The target is a bacterial carrier domain-containing protein, possibly just one domain of it: MNREEAVKVVMSMLEKNVEGLEMSEDKMGETLENLGVDSLDVMLVVMDVGEAAGVTISDDEAEALDTPEKIVEFIAKQ

The starting antibody Fv, with heavy (H:) and light (L:) chains each numbered sequentially: VH: QVQLVQSGAEVKKPGASVKVSCKASGYTFTKRNIHWVRQAPGQGLEWMGYIDPGVGITKYNEKFRGKATMTSDTSASTAYMELSSLRSDDTAVYYCARQEKRTKTLAYWGQGTTVTVSS VL: DIVMTQSPSTLSASVGDRVTITCKASQDIKKFLAWYQQKPGKAPKLLISDATSLQSGVPSRFSGSGSGTEFTLTISSLQPDDFATYFCQQVLVSPSTFGQGTKLEIK

Predicted starting complex, target first:
Amino acid sequence: MNREEAVKVVMSMLEKNVEGLEMSEDKMGETLENLGVDSLDVMLVVMDVGEAAGVTISDDEAEALDTPEKIVEFIAKQ
Amino acid sequence: QVQLVQSGAEVKKPGASVKVSCKASGYTFTKRNIHWVRQAPGQGLEWMGYIDPGVGITKYNEKFRGKATMTSDTSASTAYMELSSLRSDDTAVYYCARQEKRTKTLAYWGQGTTVTVSS
Amino acid sequence: DIVMTQSPSTLSASVGDRVTITCKASQDIKKFLAWYQQKPGKAPKLLISDATSLQSGVPSRFSGSGSGTEFTLTISSLQPDDFATYFCQQVLVSPSTFGQGTKLEIK
Repeated sequence: MNREEAVKVVMSMLEKNVEGLEMSEDKMGETLENLGVDSLDVMLVVMDVGEAAGVTISDDEAEALDTPEKIVEFIAKQ
Repeated sequence: QVQLVQSGAEVKKPGASVKVSCKASGYTFTKRNIHWVRQAPGQGLEWMGYIDPGVGITKYNEKFRGKATMTSDTSASTAYMELSSLRSDDTAVYYCARQEKRTKTLAYWGQGTTVTVSS
Repeated sequence: DIVMTQSPSTLSASVGDRVTITCKASQDIKKFLAWYQQKPGKAPKLLISDATSLQSGVPSRFSGSGSGTEFTLTISSLQPDDFATYFCQQVLVSPSTFGQGTKLEIK
């Protein structure tokens, strides 16, 4: 998946899993915690993103993905 | 006032196809997944898959891959499901339902579309 | 696929009874379980999300419990409106799967 597609997927999955969150490109560098995303939401987002990208994201890998940009970089690299 | 309104009942012969529509209103159509669930007469509920109209992704229960095709028209806020090569055991009520955020549950359902396949 | 097994398949009860319906998952689904009520000719109605969270507008006599692989829907005092078929659904793993249903009938 190219980076542009990955950005669109990650923004969509965050908005679908987090009540009241509206994503924009200027928020991609903020920590998930600062965006109001709790640990359950993170798990749901990572699962949805992995399913959309056709990749498996391990628990260890997911712990490192604490900003939307890091999630984008991870799935675009695959 | 979220609403999902489905197309009307269909009677088809074996080998035909049918396309069921699900028109959504009361929310931003591209922001939520639409699921399809079937219920054969006197039977339980069976998950068929979903479409994500915002990013154009579909997920199918593998049982229905090749049988069902899920699409959407974002300008009409409408999801579609087409069933091909109909057989008598495709006779069922077909529901569309909207996925809720976070819980991934189905809080809003269409009224159902009865598809009857008979020779 | 995760198999969801409900018990009992049919339950006869009287108005005022306390009723429990169980749902067992073939794998750990954490709290990703929903309960639905369905009356004949109608779409399912969501009662409970996240195994325990009651949906807005659902009477407080309904409650859910459990996590992991075993879950229970309880109706503390049956009302005439509660005679219906009940389904559980796991929403953690694709394909999402429903239990086979529990028909709650008037005794």

The structures are predicted, and every verdict on binding is computed from them rather than measured.

Round 1. Introduce H:Lys104Ile and L:Ser94Arg and what you get is a steep decline in predicted binding. In the starting template, H:Lys104 of CDR-H3 forms a salt bridge with target Asp48, hydrogen-bonds to Asn17 and rests against Leu44, while L:Ser94 of CDR-L3 only grazes target Glu51. The variant can't be placed reliably. Isoleucine can make neither of the lysine's polar contacts, so I suspect it, though the bulky arginine may contribute.

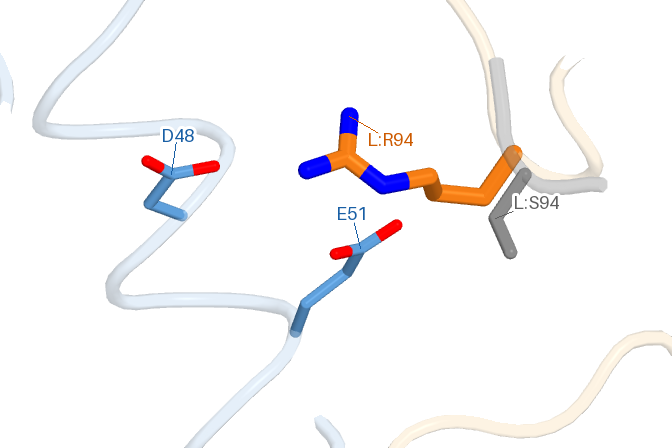
L:Ser94Arg near target Asp48 and Glu51, with the old side chain gray, the new one orange and target residues blue. Each close-up shows one of several predicted models, with close polar atoms joined by dashes; some don't hold up in repeat predictions, and the text doesn't count them.

Round 2. With H:Val55Thr and H:Lys104Thr, the modelled complex seems far more loosely bound. H:Val55 in CDR-H2 only brushes target Lys8 and Ser12, so the lysine has more to lose. No trustworthy pose emerges, but threonine is uncharged and probably too short to reach target Asp48. The template stays.

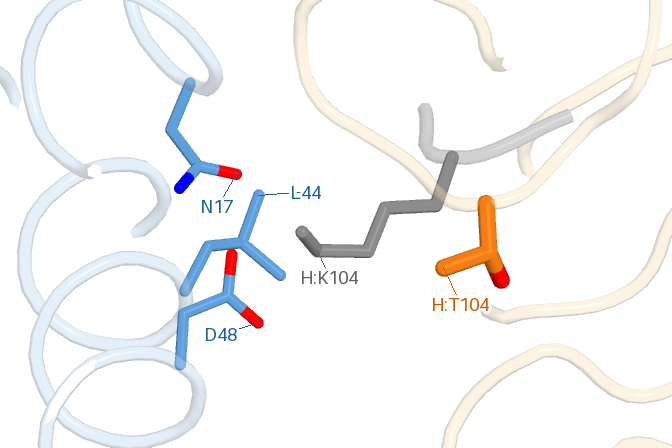
H:Lys104Thr laid onto the template's pose, with target Asn17, Leu44 and Asp48.

Round 3. Here's my read on H:Asp52Asn with H:Ile57Ser: a large loss in predicted affinity. Both sit in CDR-H2, where the aspartate pairs with target Lys16 and the isoleucine lies against target Ala52. Asparagine keeps the shape but drops the charge, and serine gives up hydrophobic surface. The variant's placement is uncertain, and either change could be responsible.

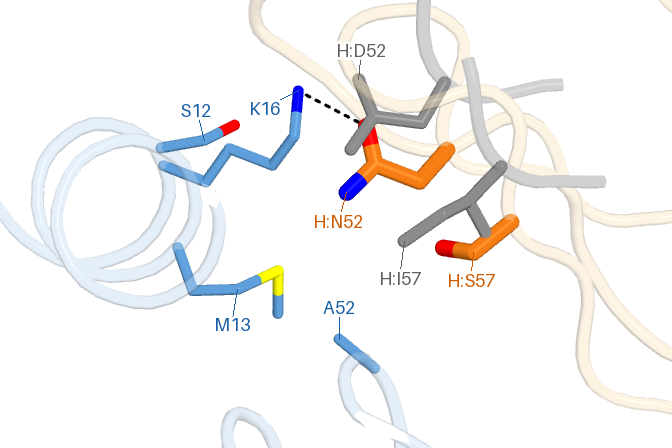
H:Asp52Asn and H:Ile57Ser, with target Ser12, Met13, Lys16 and Ala52.

Round 4. Introduce H:Arg32Tyr and H:Arg102Trp and computed binding falls sharply. H:Arg32 in CDR-H1 is only in glancing contact with target Lys16 and Glu19, whereas H:Arg102 in CDR-H3 forms salt bridges with target Asp38 and Asp41. There is no dependable structure to inspect, but tryptophan cannot balance that acidic patch as a guanidinium group can.

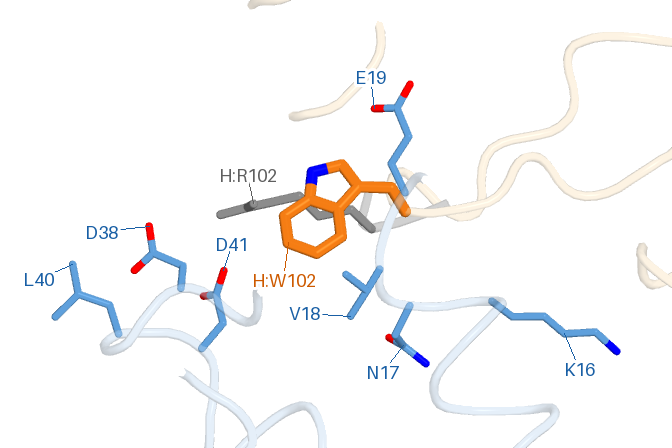
H:Arg102Trp among target residues including Asn17, Asp38, Leu40 and Asp41.

Round 5. With H:Asn33His alone, the complex is predicted to be much more loosely bound. This CDR-H1 asparagine sits against target Lys16, the same lysine that H:Asp52 holds. With histidine there, no convincing binding mode appears. My inference is that the larger ring crowds a closely fitted spot.

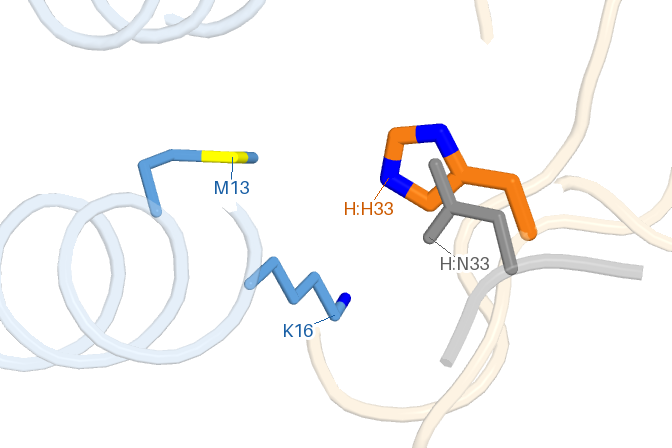
H:Asn33His beside target Met13 and Lys16.

Round 6. My read on H:Arg32Tyr by itself: a gain in predicted affinity. Tyrosine skims target Lys16 and Glu19 just as arginine does, so its own contacts don't explain the result. Elsewhere, H:Val55 settles against target Ser12, H:Ile57 moves from target Ala52 to Val9, and H:Lys104 adds a salt bridge with target Glu51. This becomes the template, and it points to H:Arg102Trp as the likely problem in round 4.

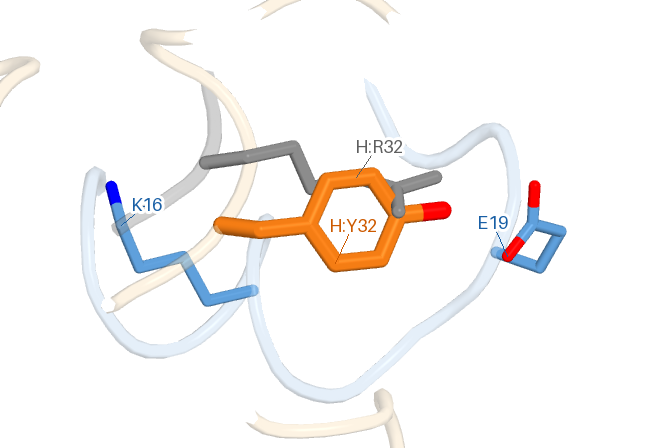
H:Arg32Tyr near target Lys16 and Glu19.

Round 7. Introduce H:Ile57Ala and H:Lys104Arg and what you get is an improvement in modelled binding. The alanine gives up target Val9 and finds no stable partner. At H:104, lysine bridges to target Asp48 and Glu51; arginine keeps Asp48 and the packing against Leu44, and trades Glu51 for a hydrogen bond to Asn17. Its broad, charged head plausibly suits holding an acid and an amide together.

Meanwhile, H:Tyr50 gains a hydrogen bond to target Glu51 and H:Arg102 a salt bridge to target Asp38. Target Asp41 loses its bridge to L:Lys31 but also escapes the like charge of L:Asp50. I can't divide the credit, and both edits enter the template.

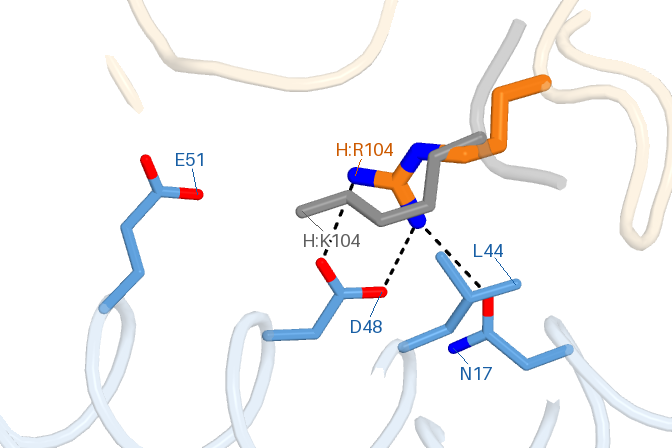
H:Lys104Arg with target Asn17, Leu44, Asp48 and Glu51.

Round 8. With H:Arg104Ile and L:Phe32Ile, the computed complex seems far more loosely bound. In the template, L:Phe32 of CDR-L1 covers a hydrophobic patch of target Leu40, Met43 and Leu44, and H:Arg104 meets that same Leu44 while bonding to Asn17 and Asp48. The variant has no reliable pose. Isoleucine offers less surface than the ring and none of the arginine's polar chemistry, so both edits may hurt.

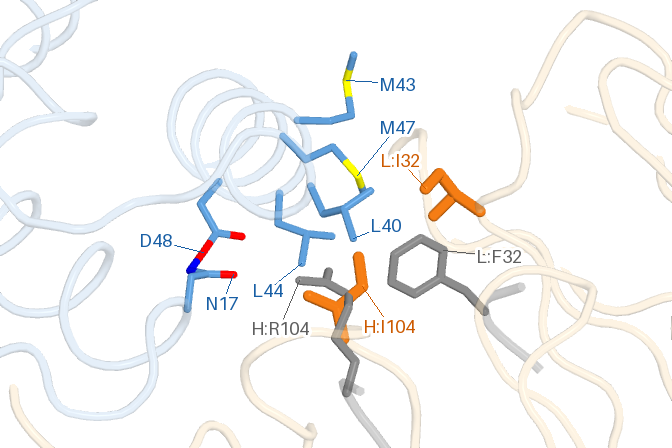
H:Arg104Ile and L:Phe32Ile, with target Asn17, Leu40, Met43, Leu44, Met47 and Asp48.

Round 9. Here's my read on H:Gly54Glu plus L:Ser94Trp: predicted affinity goes up. In CDR-H2, a glycine that hardly reaches target Lys16 becomes a glutamate lying against target Ser12. At L:94, serine's hydrogen bond to target Glu51 gives way to one from tryptophan to target Asp48. H:Arg102 also gains a backbone-to-backbone hydrogen bond with target Asn17, although H:Tyr50 loses its bond to target Glu51. The larger side chains may fill out the interface, and the pair is carried forward.

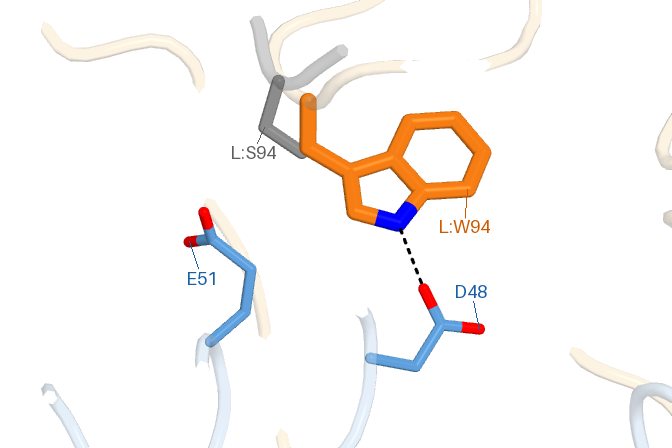
L:Ser94Trp near target Asp48 and Glu51.

Round 10. Introduce L:Val93Ala and you get essentially no shift in expected binding. Valine and alanine alike make only marginal contact with target Met47, so trimming this CDR-L3 side chain seems to remove little of use. The template keeps valine.

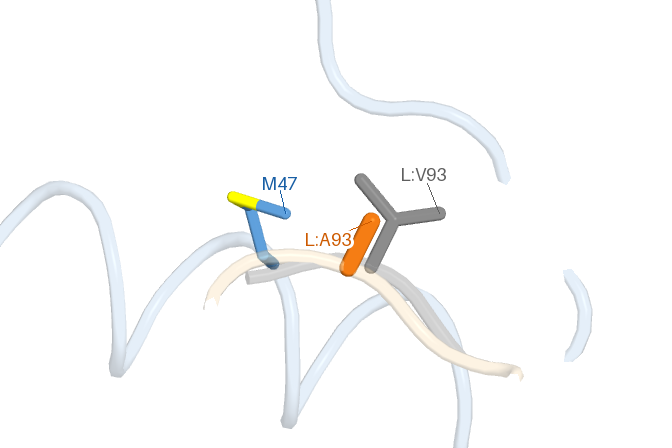
L:Val93Ala beside target Met47.

Round 11. With H:Asp52Tyr and H:Arg104Lys, the predicted complex looks much more loosely bound. The aspartate's hydrogen bond to target Ser12 and salt bridge to Lys16 disappear. Tyrosine instead leans on target Met13 and Lys16 and bonds to the latter's backbone. The whole pose shifts, with H:Thr30 and H:Asn33 losing their hold on that lysine.

H:Lys104 now pairs with target Asp41 instead of Asp48, bonds to the Asn17 backbone and leaves Leu44. Since earlier templates accommodate lysine here, I suspect mainly the bulky, uncharged tyrosine.

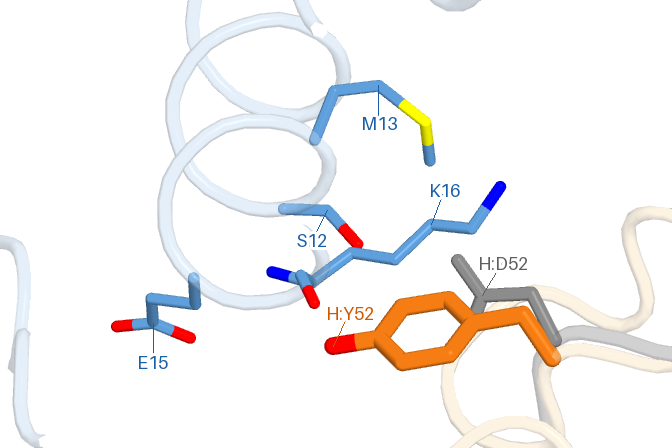
H:Asp52Tyr, with the old binder laid onto the new pose, near target Ser12, Met13, Glu15 and Lys16.

Round 12. My read on H:Asp52His with L:Trp94Gln: a heavy loss in computed affinity. The edits replace the acid holding target Ser12 and Lys16 and the indole bonded to target Asp48, and the new contacts can't be assigned with confidence. Every replacement of H:Asp52 so far fares badly, which suggests a need for a small acid, though each comes with a second edit.

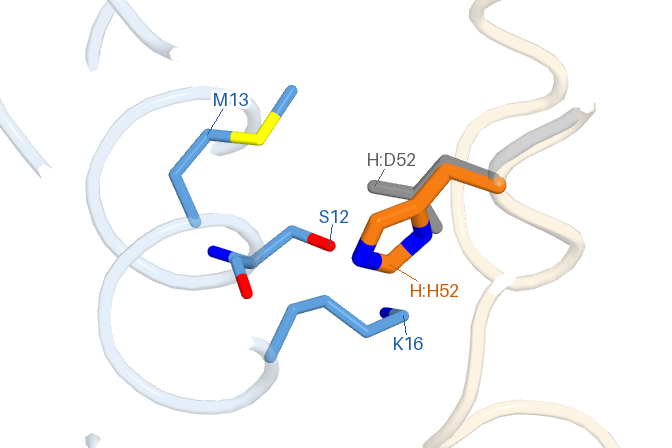
H:Asp52His laid onto the template's pose, with target Ser12, Met13 and Lys16.

Round 13. Introduce H:Asn33Asp and L:Val93Ile and what you get is a large decline in predicted binding. The aspartate keeps asparagine's packing against target Lys16 and even adds a salt bridge, while the isoleucine loses valine's faint touch on target Met47. However, H:Thr30 loses its backbone bond to target Lys16, H:Lys101 comes off target Glu19, and H:Glu54 leaves target Ser12 and sits near the like-charged Glu15. Another acid may unsettle this network more than its salt bridge repays, though the light-chain edit isn't cleared.

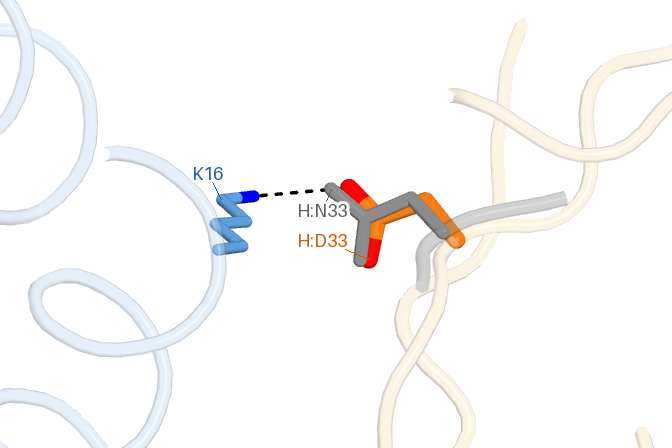
H:Asn33Asp beside target Lys16.

Round 14. With H:Tyr32Lys and L:Phe32Tyr, the modelled complex seems far less tightly held. H:32 stays at the fringe of target Lys16 either way. At L:32, phenylalanine lies on target Leu40 and Leu44; tyrosine keeps Leu44 but swaps the Leu40 packing for hydrogen bonds to that residue's backbone and to Asp41. H:Arg102 and H:Arg104 both lose their bonds to target Asn17, and L:Lys30 leaves target Met43. Satisfying the hydroxyl may pull the interface out of register, or the new lysine may be unwelcome near target Lys16.

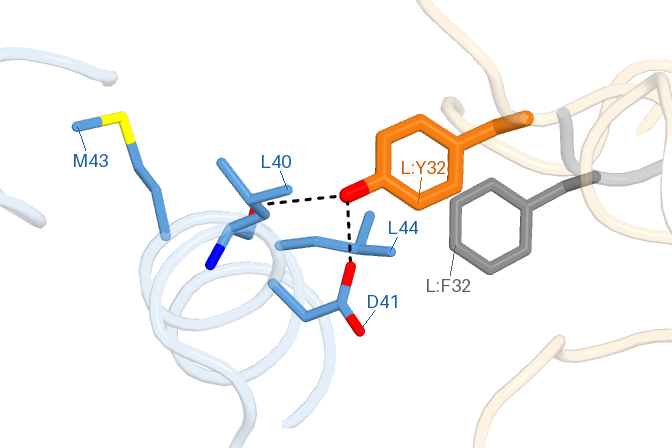
L:Phe32Tyr with target Leu40, Asp41, Met43 and Leu44.

Round 15. Here's my read on H:Lys101Asp: a major loss in expected affinity. This CDR-H3 lysine stretches along target Lys16 and Glu19 and hydrogen-bonds to the backbone of Glu15. Aspartate retains only the Glu19 contact, and neighbouring H:Arg102 loses its backbone bond with target Asn17. The likely reasons are that aspartate is too short, cannot donate that hydrogen bond, and brings negative charge close to the target's glutamates.

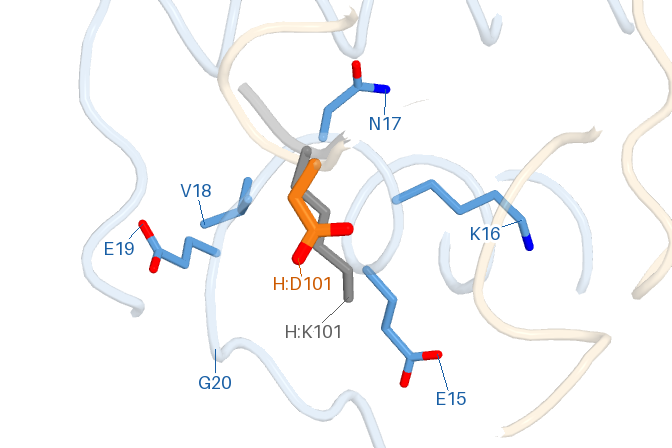
H:Lys101Asp against the target stretch from Glu15 to Gly20.

Round 16. Introduce H:Glu54Gly and L:Trp94Thr and predicted binding drops a long way. Glycine gives up the packing on target Ser12 and merely grazes Lys16, while threonine hydrogen-bonds to target Glu51 in place of tryptophan's Asp48. This roughly reverses round 9 and supports the value of that pair, again without showing which member matters more.

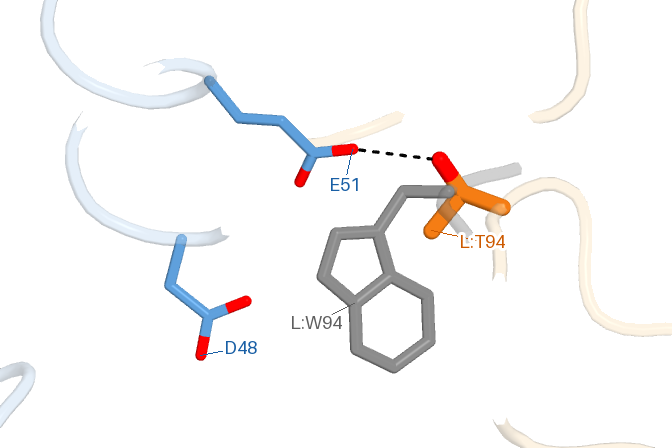
L:Trp94Thr near target Asp48 and Glu51.

The best design overall is the round 9 template, carrying H:Arg32Tyr, H:Gly54Glu, H:Ile57Ala, H:Lys104Arg and L:Ser94Trp. It has a confidently modelled interface and is predicted to bind far better than the start.

Its sequence is: VH: QVQLVQSGAEVKKPGASVKVSCKASGYTFTKYNIHWVRQAPGQGLEWMGYIDPEVGATKYNEKFRGKATMTSDTSASTAYMELSSLRSDDTAVYYCARQEKRTRTLAYWGQGTTVTVSS VL: DIVMTQSPSTLSASVGDRVTITCKASQDIKKFLAWYQQKPGKAPKLLISDATSLQSGVPSRFSGSGSGTEFTLTISSLQPDDFATYFCQQVLVWPSTFGQGTKLEIK

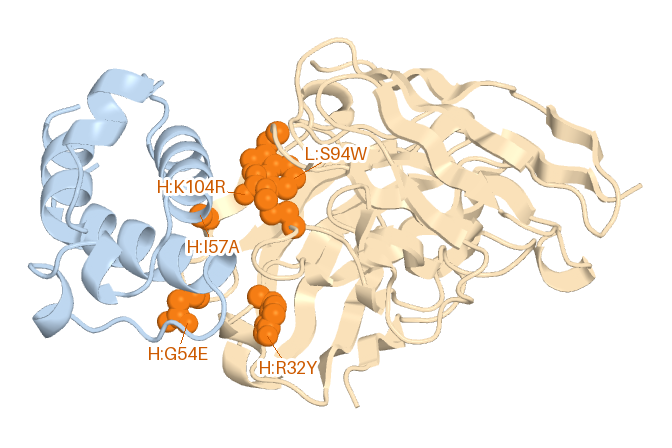
The whole final complex, with the target pale blue, the binder pale orange and side chains that differ from the start as orange spheres.

Against this target, the predictions favor long, positively charged side chains in CDR-H3: H:Lys101 along target Glu15, Lys16 and Glu19, H:Arg102 on target Asp38 and Asp41, and H:Arg104 spanning target Asn17, Leu44 and Asp48. Around target Lys16 they favor a small acid at H:52 and a compact, neutral amide at H:33. The hydrophobic patch at target Leu40 and Leu44 appears best served by a plain phenyl ring at L:32.

Tyrosine is preferred to arginine at H:32 despite making little contact. Glutamate at H:54 and tryptophan at L:94 are favored as a pair, reaching target Ser12 and Asp48 respectively. Alanine is tolerated at L:93 and, alongside H:Arg104, at H:57.

The clearest things to avoid, because single edits isolate them, are aspartate at H:101 and histidine at H:33. Paired edits also argue against removing the charge at H:52, H:102 or H:104, adding an acid at H:33, and shrinking or hydroxylating L:Phe32. Judge any new salt bridge or hydrogen bond by what happens around it, since variants here can gain one, lose neighbouring contacts and be predicted to bind far worse.